The target is a PAS fold-4 domain-containing protein from Bradyrhizobium.

Target sequence: MTSRFQREFETAVTPLLLVDPRPGLHIVESNHAYAAATMIDPSKVAGEKMFDVFPDNPDDPLADGVANLFASLRTVAQTGQPHAMAIQRYDVRSPNGGFVERYWQPLNSPVLNEAGDLAFILHRVVDVTALHVHRVSES

Starting minibinder sequence: QSKAYAKFLERFLDQASQQFDNMFESLKEEFEKEGGTVDEEKLRKELEEIFRQMIIEQLKFLIFLLNQ

Predicted structure:
Amino acid sequence: MTSRFQREFETAVTPLLLVDPRPGLHIVESNHAYAAATMIDPSKVAGEKMFDVFPDNPDDPLADGVANLFASLRTVAQTGQPHAMAIQRYDVRSPNGGFVERYWQPLNSPVLNEAGDLAFILHRVVDVTALHVHRVSES
Amino acid sequence: QSKAYAKFLERFLDQASQQFDNMFESLKEEFEKEGGTVDEEKLRKELEEIFRQMIIEQLKFLIFLLNQ
């Protein structure tokens, strides 16, 4: 992997997470935009299990972000095709403690190697919290 | 090989288009609830530019990774 790819991935404005599709779903790399959006340190999450880094909010008994995201990633792995998720509530841990309410629009895309095998999943998110909170407050 | 890339790209763009449509309708609904009139052409163009940038960046990384 060239240093040019590394710099472009790190500085892209699109929030991107590269995920190992094998059991465990370990984070390969987070770019800066994804880390900023999810309030993590990208240098500390590489190699960690994705759902250890991003667990469901334990104070929300209806939290299903892990289950929904896992199902989407499994669909990508099984079909080899991109999968756009519906808007997902998935709270994230604040650096100051506690979980912060967030809503996302994820798109998960397969990355195949030359042999045609699934090498990675590219997980892109868009933070749509401001849009979603605005709609709910008006009901 | 080239058919596989074309089918992948078609599916990727279809999925991105569905997300665009959902966000466009959500924004339009919010503005209409406030009693305003939505300039759909302006809203569409602004949202298209945002999605175009995201799609271009995603495709650059997908294509680069495929060539590893």
């Amino acid at each position: 992997m060239t240093s040019r790819f590394q710099r472009e991935f790190e500085t892209a404005v699109t929030p991107l997470l590269l995920v190992d599709p094998r059991p465990g779903l370990h984070i390969v790399e987070s770019n800066h935009a994804y880390a900023a959006a999810t309030m993590i340190d990208p240098s500390k999450v590489a190699g960690e299990k994705m759902f250890d880094v991003f667990p469901d909010n334990p104070d929300d008994p209806l939290a299903d972000g892990v289950a929904n995201l896992f199902a989407s990633l499994r669909t990508v792995a099984q079909t080899g095709q991109p999968h756009a998720m519906a808007i997902q509530r998935y709270d994230v841990r604040s650096p100051n403690g506690g979980f912060v309410e967030r809503y996302w629009q994820p798109l998960n895309s397969p990355v195949l190697n030359e042999a045609g095998d699934l090498a990675f999943i590219l997980h892109r998110v868009v933070d749509v919290t401001a849009l979603h909170v605005h709609r709910v407050s008006e009901s | 090989q080239s058919k596989a890339y074309a089918k992948f790209l078609e599916r990727f763009l279809d999925q991105a288009s569905q997300q665009f449509d959902n966000m466009f309708e959500s924004l339009k609904e919010e503005f209409e609830k406030e009693g305003g009139t939505v300039d759909e052409e302006k809203l569409r163009k602004e949202l298209e530019e945002i999605f175009r940038q995201m799609i271009i960046e995603q495709l650059k990384f997908l294509i680069f990774l495929l060539n590893q």

All structures and outcomes here are model predictions, and none has been checked by experiment.

What happens when the binder takes F8T, F12Y and Q15E in its first helix, plus Q68R at its tail?

Result: The variant ranks worse than the starting design, which remains the current lead. Neither can be placed reliably on the target, so contacts cannot explain the difference.

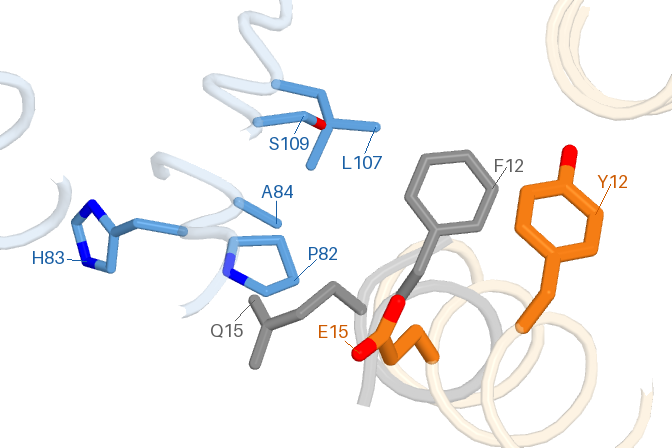
Binder changes Q15E and F12Y near target P82, H83, A84, L107 and S109, with old side chains gray, new ones orange and target residues blue. The close-ups each come from a single predicted structure, whose polar contacts are dashed; the text counts only contacts that most of the models share.

How does the binder fare with just F8Y and Q15E?

Result: Predicted binding is reduced, and the pair is dropped. The first helix gains a hydroxyl and a negative charge, but the binding mode is still too uncertain to blame either.

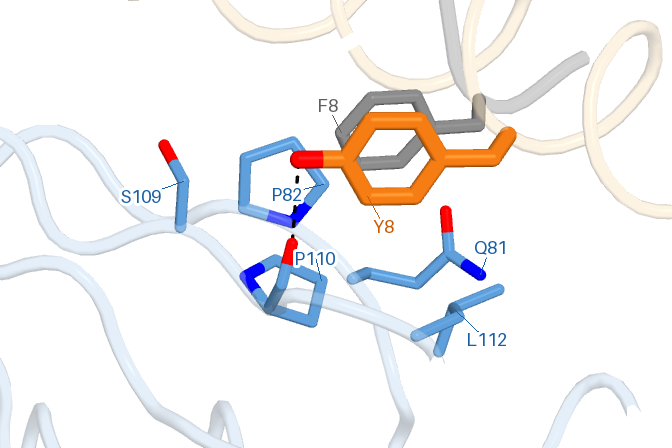
F8Y with target Q81, P82, S109, P110 and L112.

What do E57K and F64L do in the binder's second helix?

Result: This variant is inferior by the score and is set aside. It reverses a charge and removes an aromatic ring, with no trustworthy interface to show which matters.

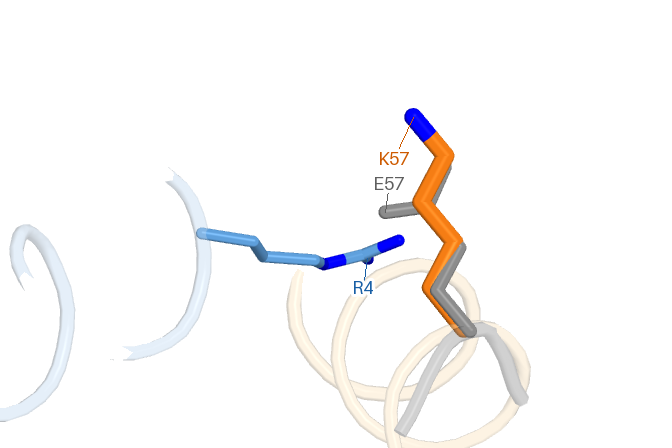
E57K near target R4, with the old binder laid onto the new pose.

What is the effect of L65P, near the end of that helix?

Result: It ranks worse, so binder L65 stays. Proline lacks the backbone NH that a helix uses for hydrogen bonding and may fray this end, though the placement on the target remains unresolved.

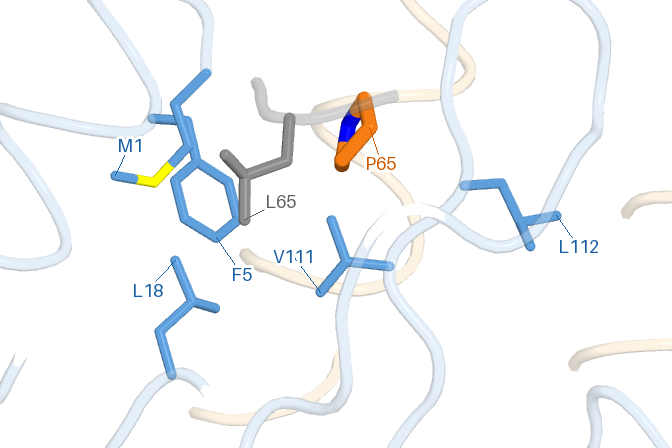
L65P with target M1, F5, L18, V111 and L112.

What about Q53K, earlier in the second helix?

Result: Predicted binding is improved, and this variant becomes the current lead. The binder now has a credible pose, with its K53 resting against target V13. Lysine's long hydrocarbon stem can cover a valine while its charge stays in water, although that contact alone hardly explains why the whole complex settles.

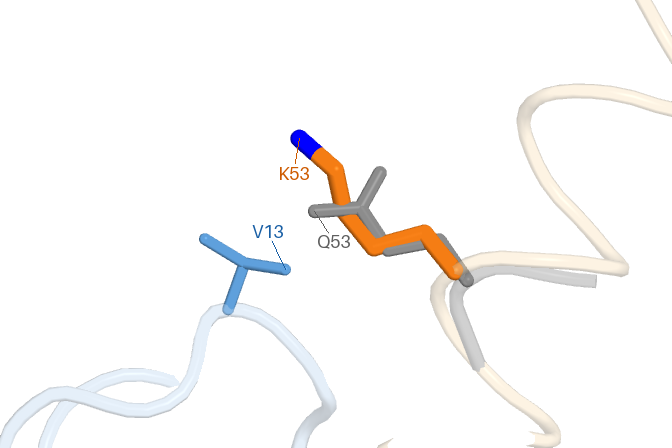
Q53K with target V13.

How do the neighboring binder changes L65F and L66M fare together?

Result: The variant is a better predicted binder, and both are kept. Binder L65 touched target F5 and V111, whereas F65 reaches M1, L18 and V111. At binder position 66, contact shifts from target L112 to V111. A broad ring and a flexible methionine plausibly suit this hydrophobic patch, but their contributions cannot be separated.

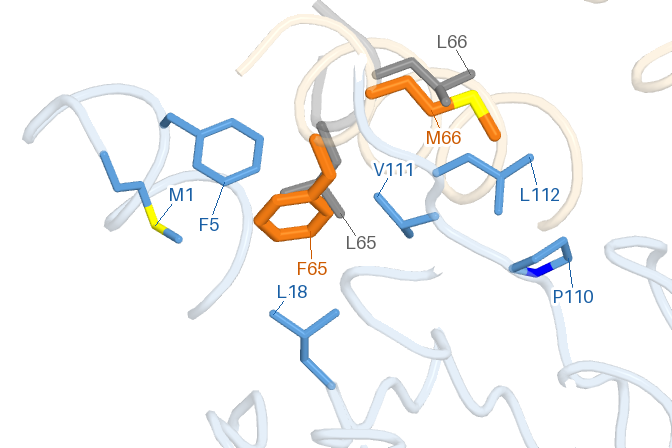
L65F and L66M with target M1, F5, L18, V111 and L112.

What does F64I do on its own?

Result: It ranks worse than the current lead and is not adopted. Both binder side chains lie against target F5, so the contacts give no clear reason. Isoleucine may cover that ring less well in this particular design.

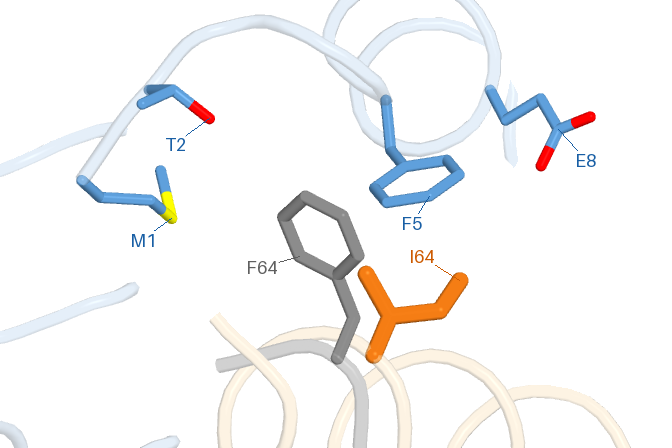
F64I with target M1, T2, F5 and E8.

What follows from combining K7N, E34N, E57K and F61W?

Result: Predicted binding is sharply reduced, and the variant is discarded. The binder loses its well-defined placement. Its K7 and E34 only grazed the target, but its E57 hydrogen-bonded to target T14 and the backbone of V13 and T14, and its F61 nestled among target F5, E8, F9, A12 and L16. Lysine cannot accept hydrogen bonds as glutamate does, and tryptophan may crowd that site. Either could contribute.

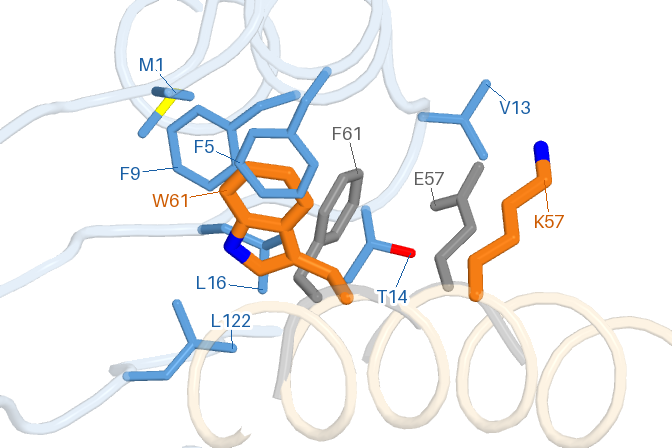
F61W and E57K near target F5, F9, V13, T14 and L16, with the variant laid onto the earlier design's pose.

How does the binder respond to F61L?

Result: The variant is superior by the score and becomes the current lead. Binder L61 keeps target F5, E8 and F9, trading A12 and L16 for L122. Nearby, binder F64, F65 and Q68 gain contacts with target R4, N113 and E114, respectively, while some contacts elsewhere are lost. A smaller hydrophobic side chain may let this end of the helix sit more comfortably.

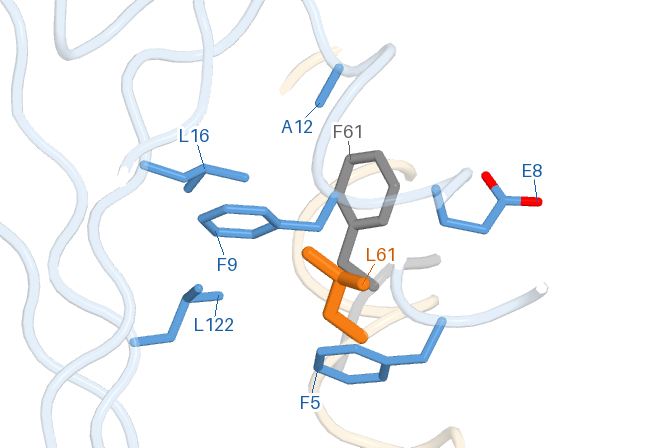
F61L with target F5, E8, F9, A12, L16 and L122.

What happens with Q19E in the first helix?

Result: It is a much poorer predicted binder, so Q19 stays. Binder Q19 touched target A84 and Q105 and hydrogen-bonded to R124 and the backbone of P106. E19 forms a salt bridge with R124 but loses A84 and the backbone bond, since glutamate has no amide NH to donate. The salt bridge between binder K60 and target E8 also disappears. In this setting, the new charge pair apparently fails to repay those losses.

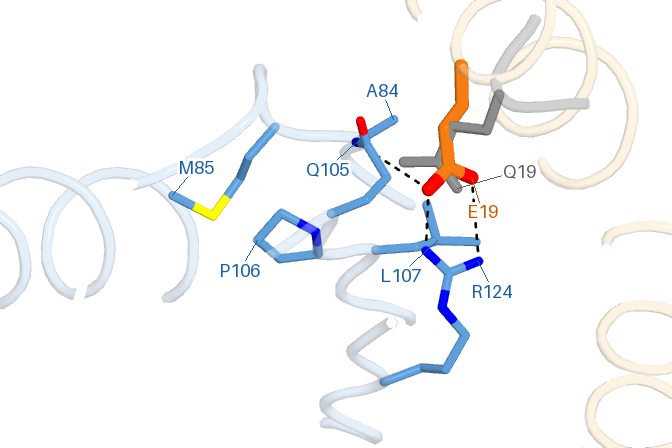
Q19E with target A84, Q105, P106 and R124.

What about F12L, Q19M, L61E and L62F together?

Result: The variant ranks far worse and is dropped. No dependable pose remains. Binder F12 had covered target P82 and L107, and binder L62 had met target S109 and L122. Methionine cannot reproduce the hydrogen bonds of binder Q19, and L61E puts a charge where leucine faced target F5, F9 and the acidic E8. These are plausible costs, but none is isolated.

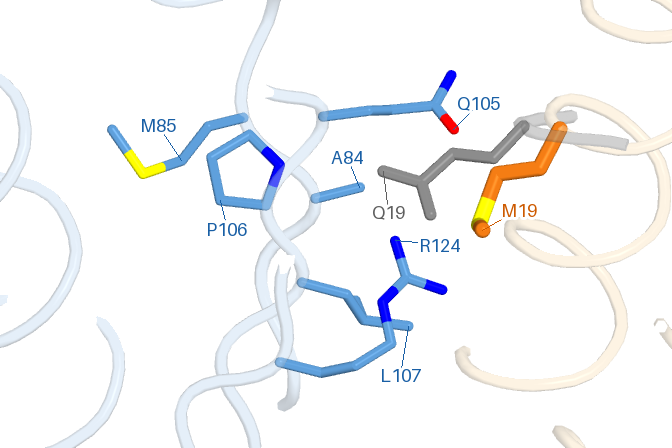
Q19M near target A84, Q105, P106 and R124, with the variant laid onto the earlier design's pose.

How does F64I fare when paired with M23L?

Result: Predicted binding is improved, and both changes enter the current lead. Binder M23 only brushed the target, while L23 sits against target V128, a good hydrophobic match. Binder I64 keeps target R4 and F5 and exchanges T2 for E8. Binder Q19 gains hydrogen bonds to target M85 and Q105, though polar contacts from binder S26, E29 and E30 are lost. F64I ranked worse alone, so M23L may supply the gain, or the intervening F61L may have altered what fits at position 64.

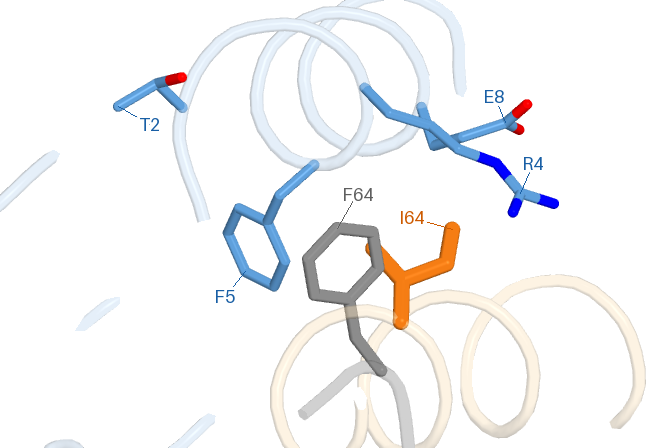
F64I with target T2, R4, F5 and E8.

What comes of Q15E, Q19E, E34N and L62H as a set?

Result: The variant ranks better, and all four are carried forward. Binder L62 touched only target V111. H62 lies against S109, V111 and L122 and hydrogen-bonds to S109 and the backbone of P110, so its polar ring seems suited to this mixed surface. Binder E15 retains the bond to the target's A84 backbone and extends to P82 and H83. Binder E19 forms a salt bridge with target R124, hydrogen-bonds to Q105 and touches A84 and L107, but gives up the bonds to the M85 and P106 backbone. Binder N34 lets go of target R135.

No single change can take the credit. Q19E, costly alone in an earlier design, may fit better here or may simply be offset by its companions.

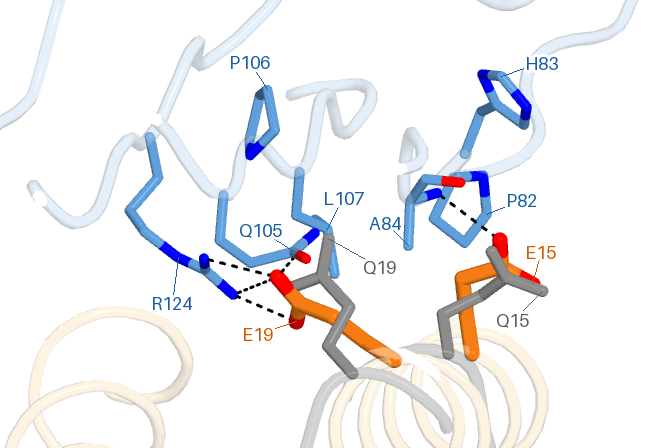
Q19E and Q15E with target P82, H83, A84, Q105, L107 and R124.

What does K60R do in the second helix?

Result: Predicted binding is essentially unchanged, and the current lead keeps K60. The lysine only skimmed target E8, while arginine forms a salt bridge with it. Competition from water may leave such a pair with little net value.

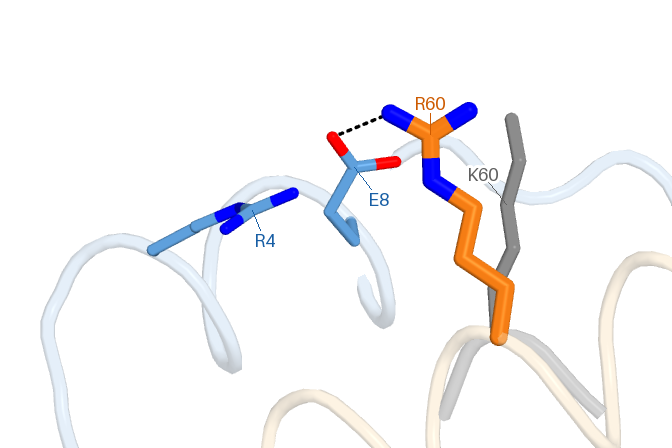
K60R with target R4 and E8.

And E30N, in the first helix?

Result: It ranks about the same and is not adopted. Binder N30 keeps the contact with target H132 and adds a hydrogen bond to its backbone, which may merely replace a bond to water.

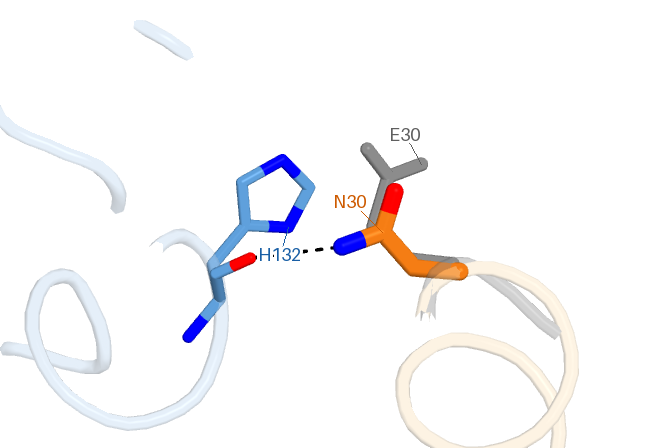
E30N with target H132.

What is the effect of G36V in the binder's loop, together with F51L in its second helix?

Result: The variant is far inferior by the score and is discarded. Neither original residue held a steady target contact, and their replacements make only glancing ones. Meanwhile, binder L23, L27 and I50 lose target V128, H132 and V126, respectively. Valine may restrict the loop, or removing the F51 ring may disturb how the helices support each other.

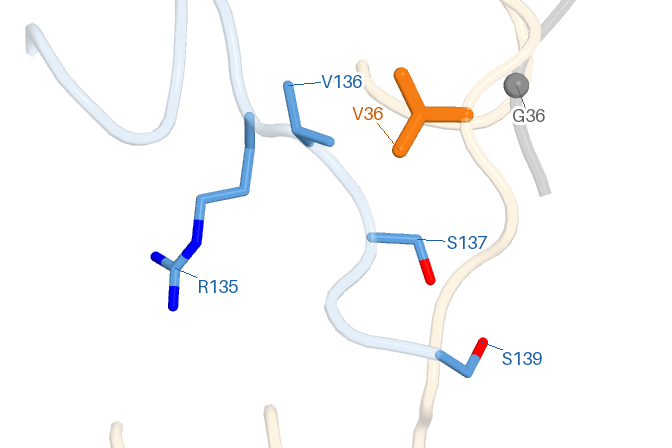
G36V with target R135, V136, S137 and S139.

How does L47D fare in the second helix?

Result: Predicted binding is greatly reduced, so binder L47 stays. The leucine had only marginal contact with target L131, yet with aspartate the pose becomes unreliable. L47 probably belongs to the binder's hydrophobic core, where a charged residue that also favors helices poorly would be disruptive.

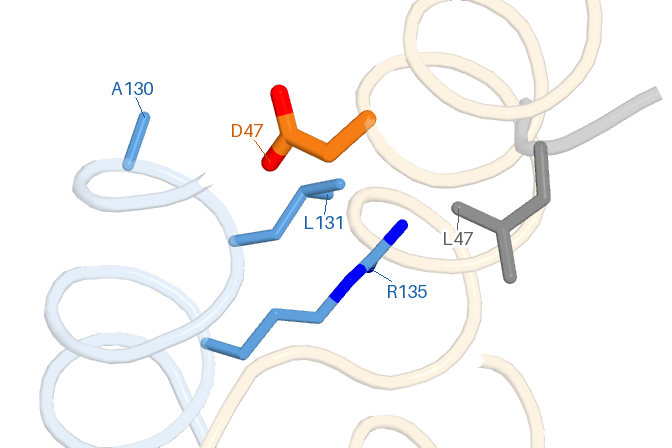
L47D near target A130, L131 and R135, with the variant laid onto the earlier design's pose.

What happens when G36V is paired with E30N?

Result: The ranking is about level, and the current lead stands. Binder N30 again bonds to the target's H132 backbone, binder V36 meets target H134 and V136, and binder F31 gains target L131, all without evident benefit. Since valine is tolerated here, F51L is the likelier cause of the earlier drop.

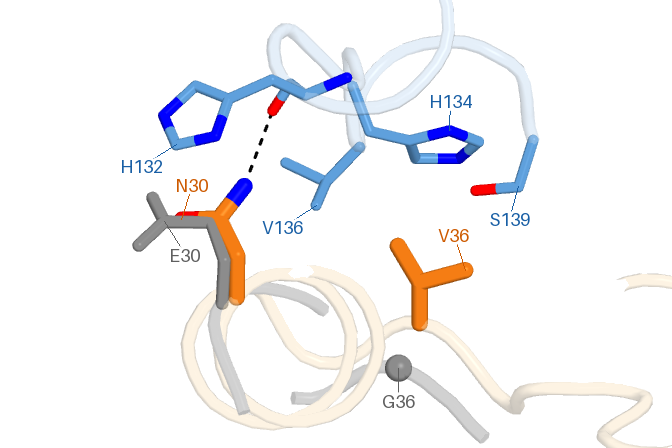
E30N and G36V with target H132, H134, V136 and S139.

The best design overall ranks far better than the start and has a confidently predicted interface. It carries Q15E, Q19E, M23L, E34N, Q53K, F61L, L62H, F64I, L65F and L66M.

Final sequence: QSKAYAKFLERFLDEASQEFDNLFESLKEEFEKNGGTVDEEKLRKELEEIFRKMIIEQLKLHIIFMNQ

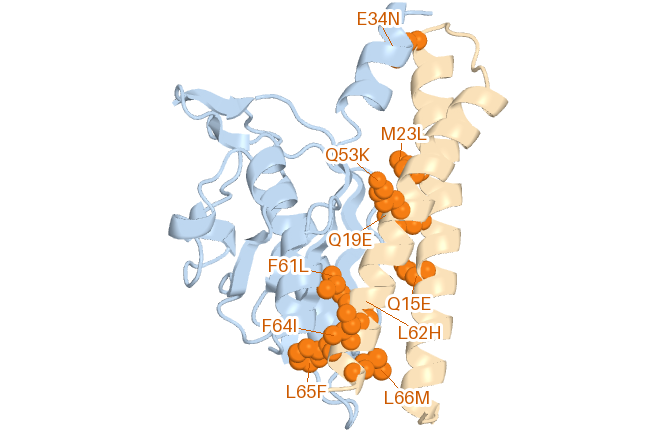
The final complex, with the target pale blue, the binder pale orange and side chains that differ from the start as orange spheres.

For this target, the predictions favor hydrophobic coverage from both binder helices. In the second, L61, I64 and F65 surround target F5, with F65 and M66 extending to the V111 and L112 patch. Leucine is preferred to phenylalanine at position 61. In the first, binder F8 covers target P110 and L112, F12 covers L107, and L23 and L27 meet the surface formed by I87, V128 and L131.

Polar groups appear best placed where they can reach the target's backbone: binder E15 at target A84, E57 at V13 and T14, and H62 at P110 and the S109 hydroxyl. Binder E19 and Q58 engage target R124, although glutamate at 19 was favored only alongside other changes. Lysine at binder position 53, beside target V13, is favored over glutamine.

The predictions argue against proline at binder position 65 and aspartate at 47 and, less directly, against shrinking F51, reversing the charge at 57, or placing tryptophan or glutamate at 61. Extra polar bonds from positions 30 and 60 bring no clear predicted gain, while residues that scarcely meet the target may be worth preserving for the fold.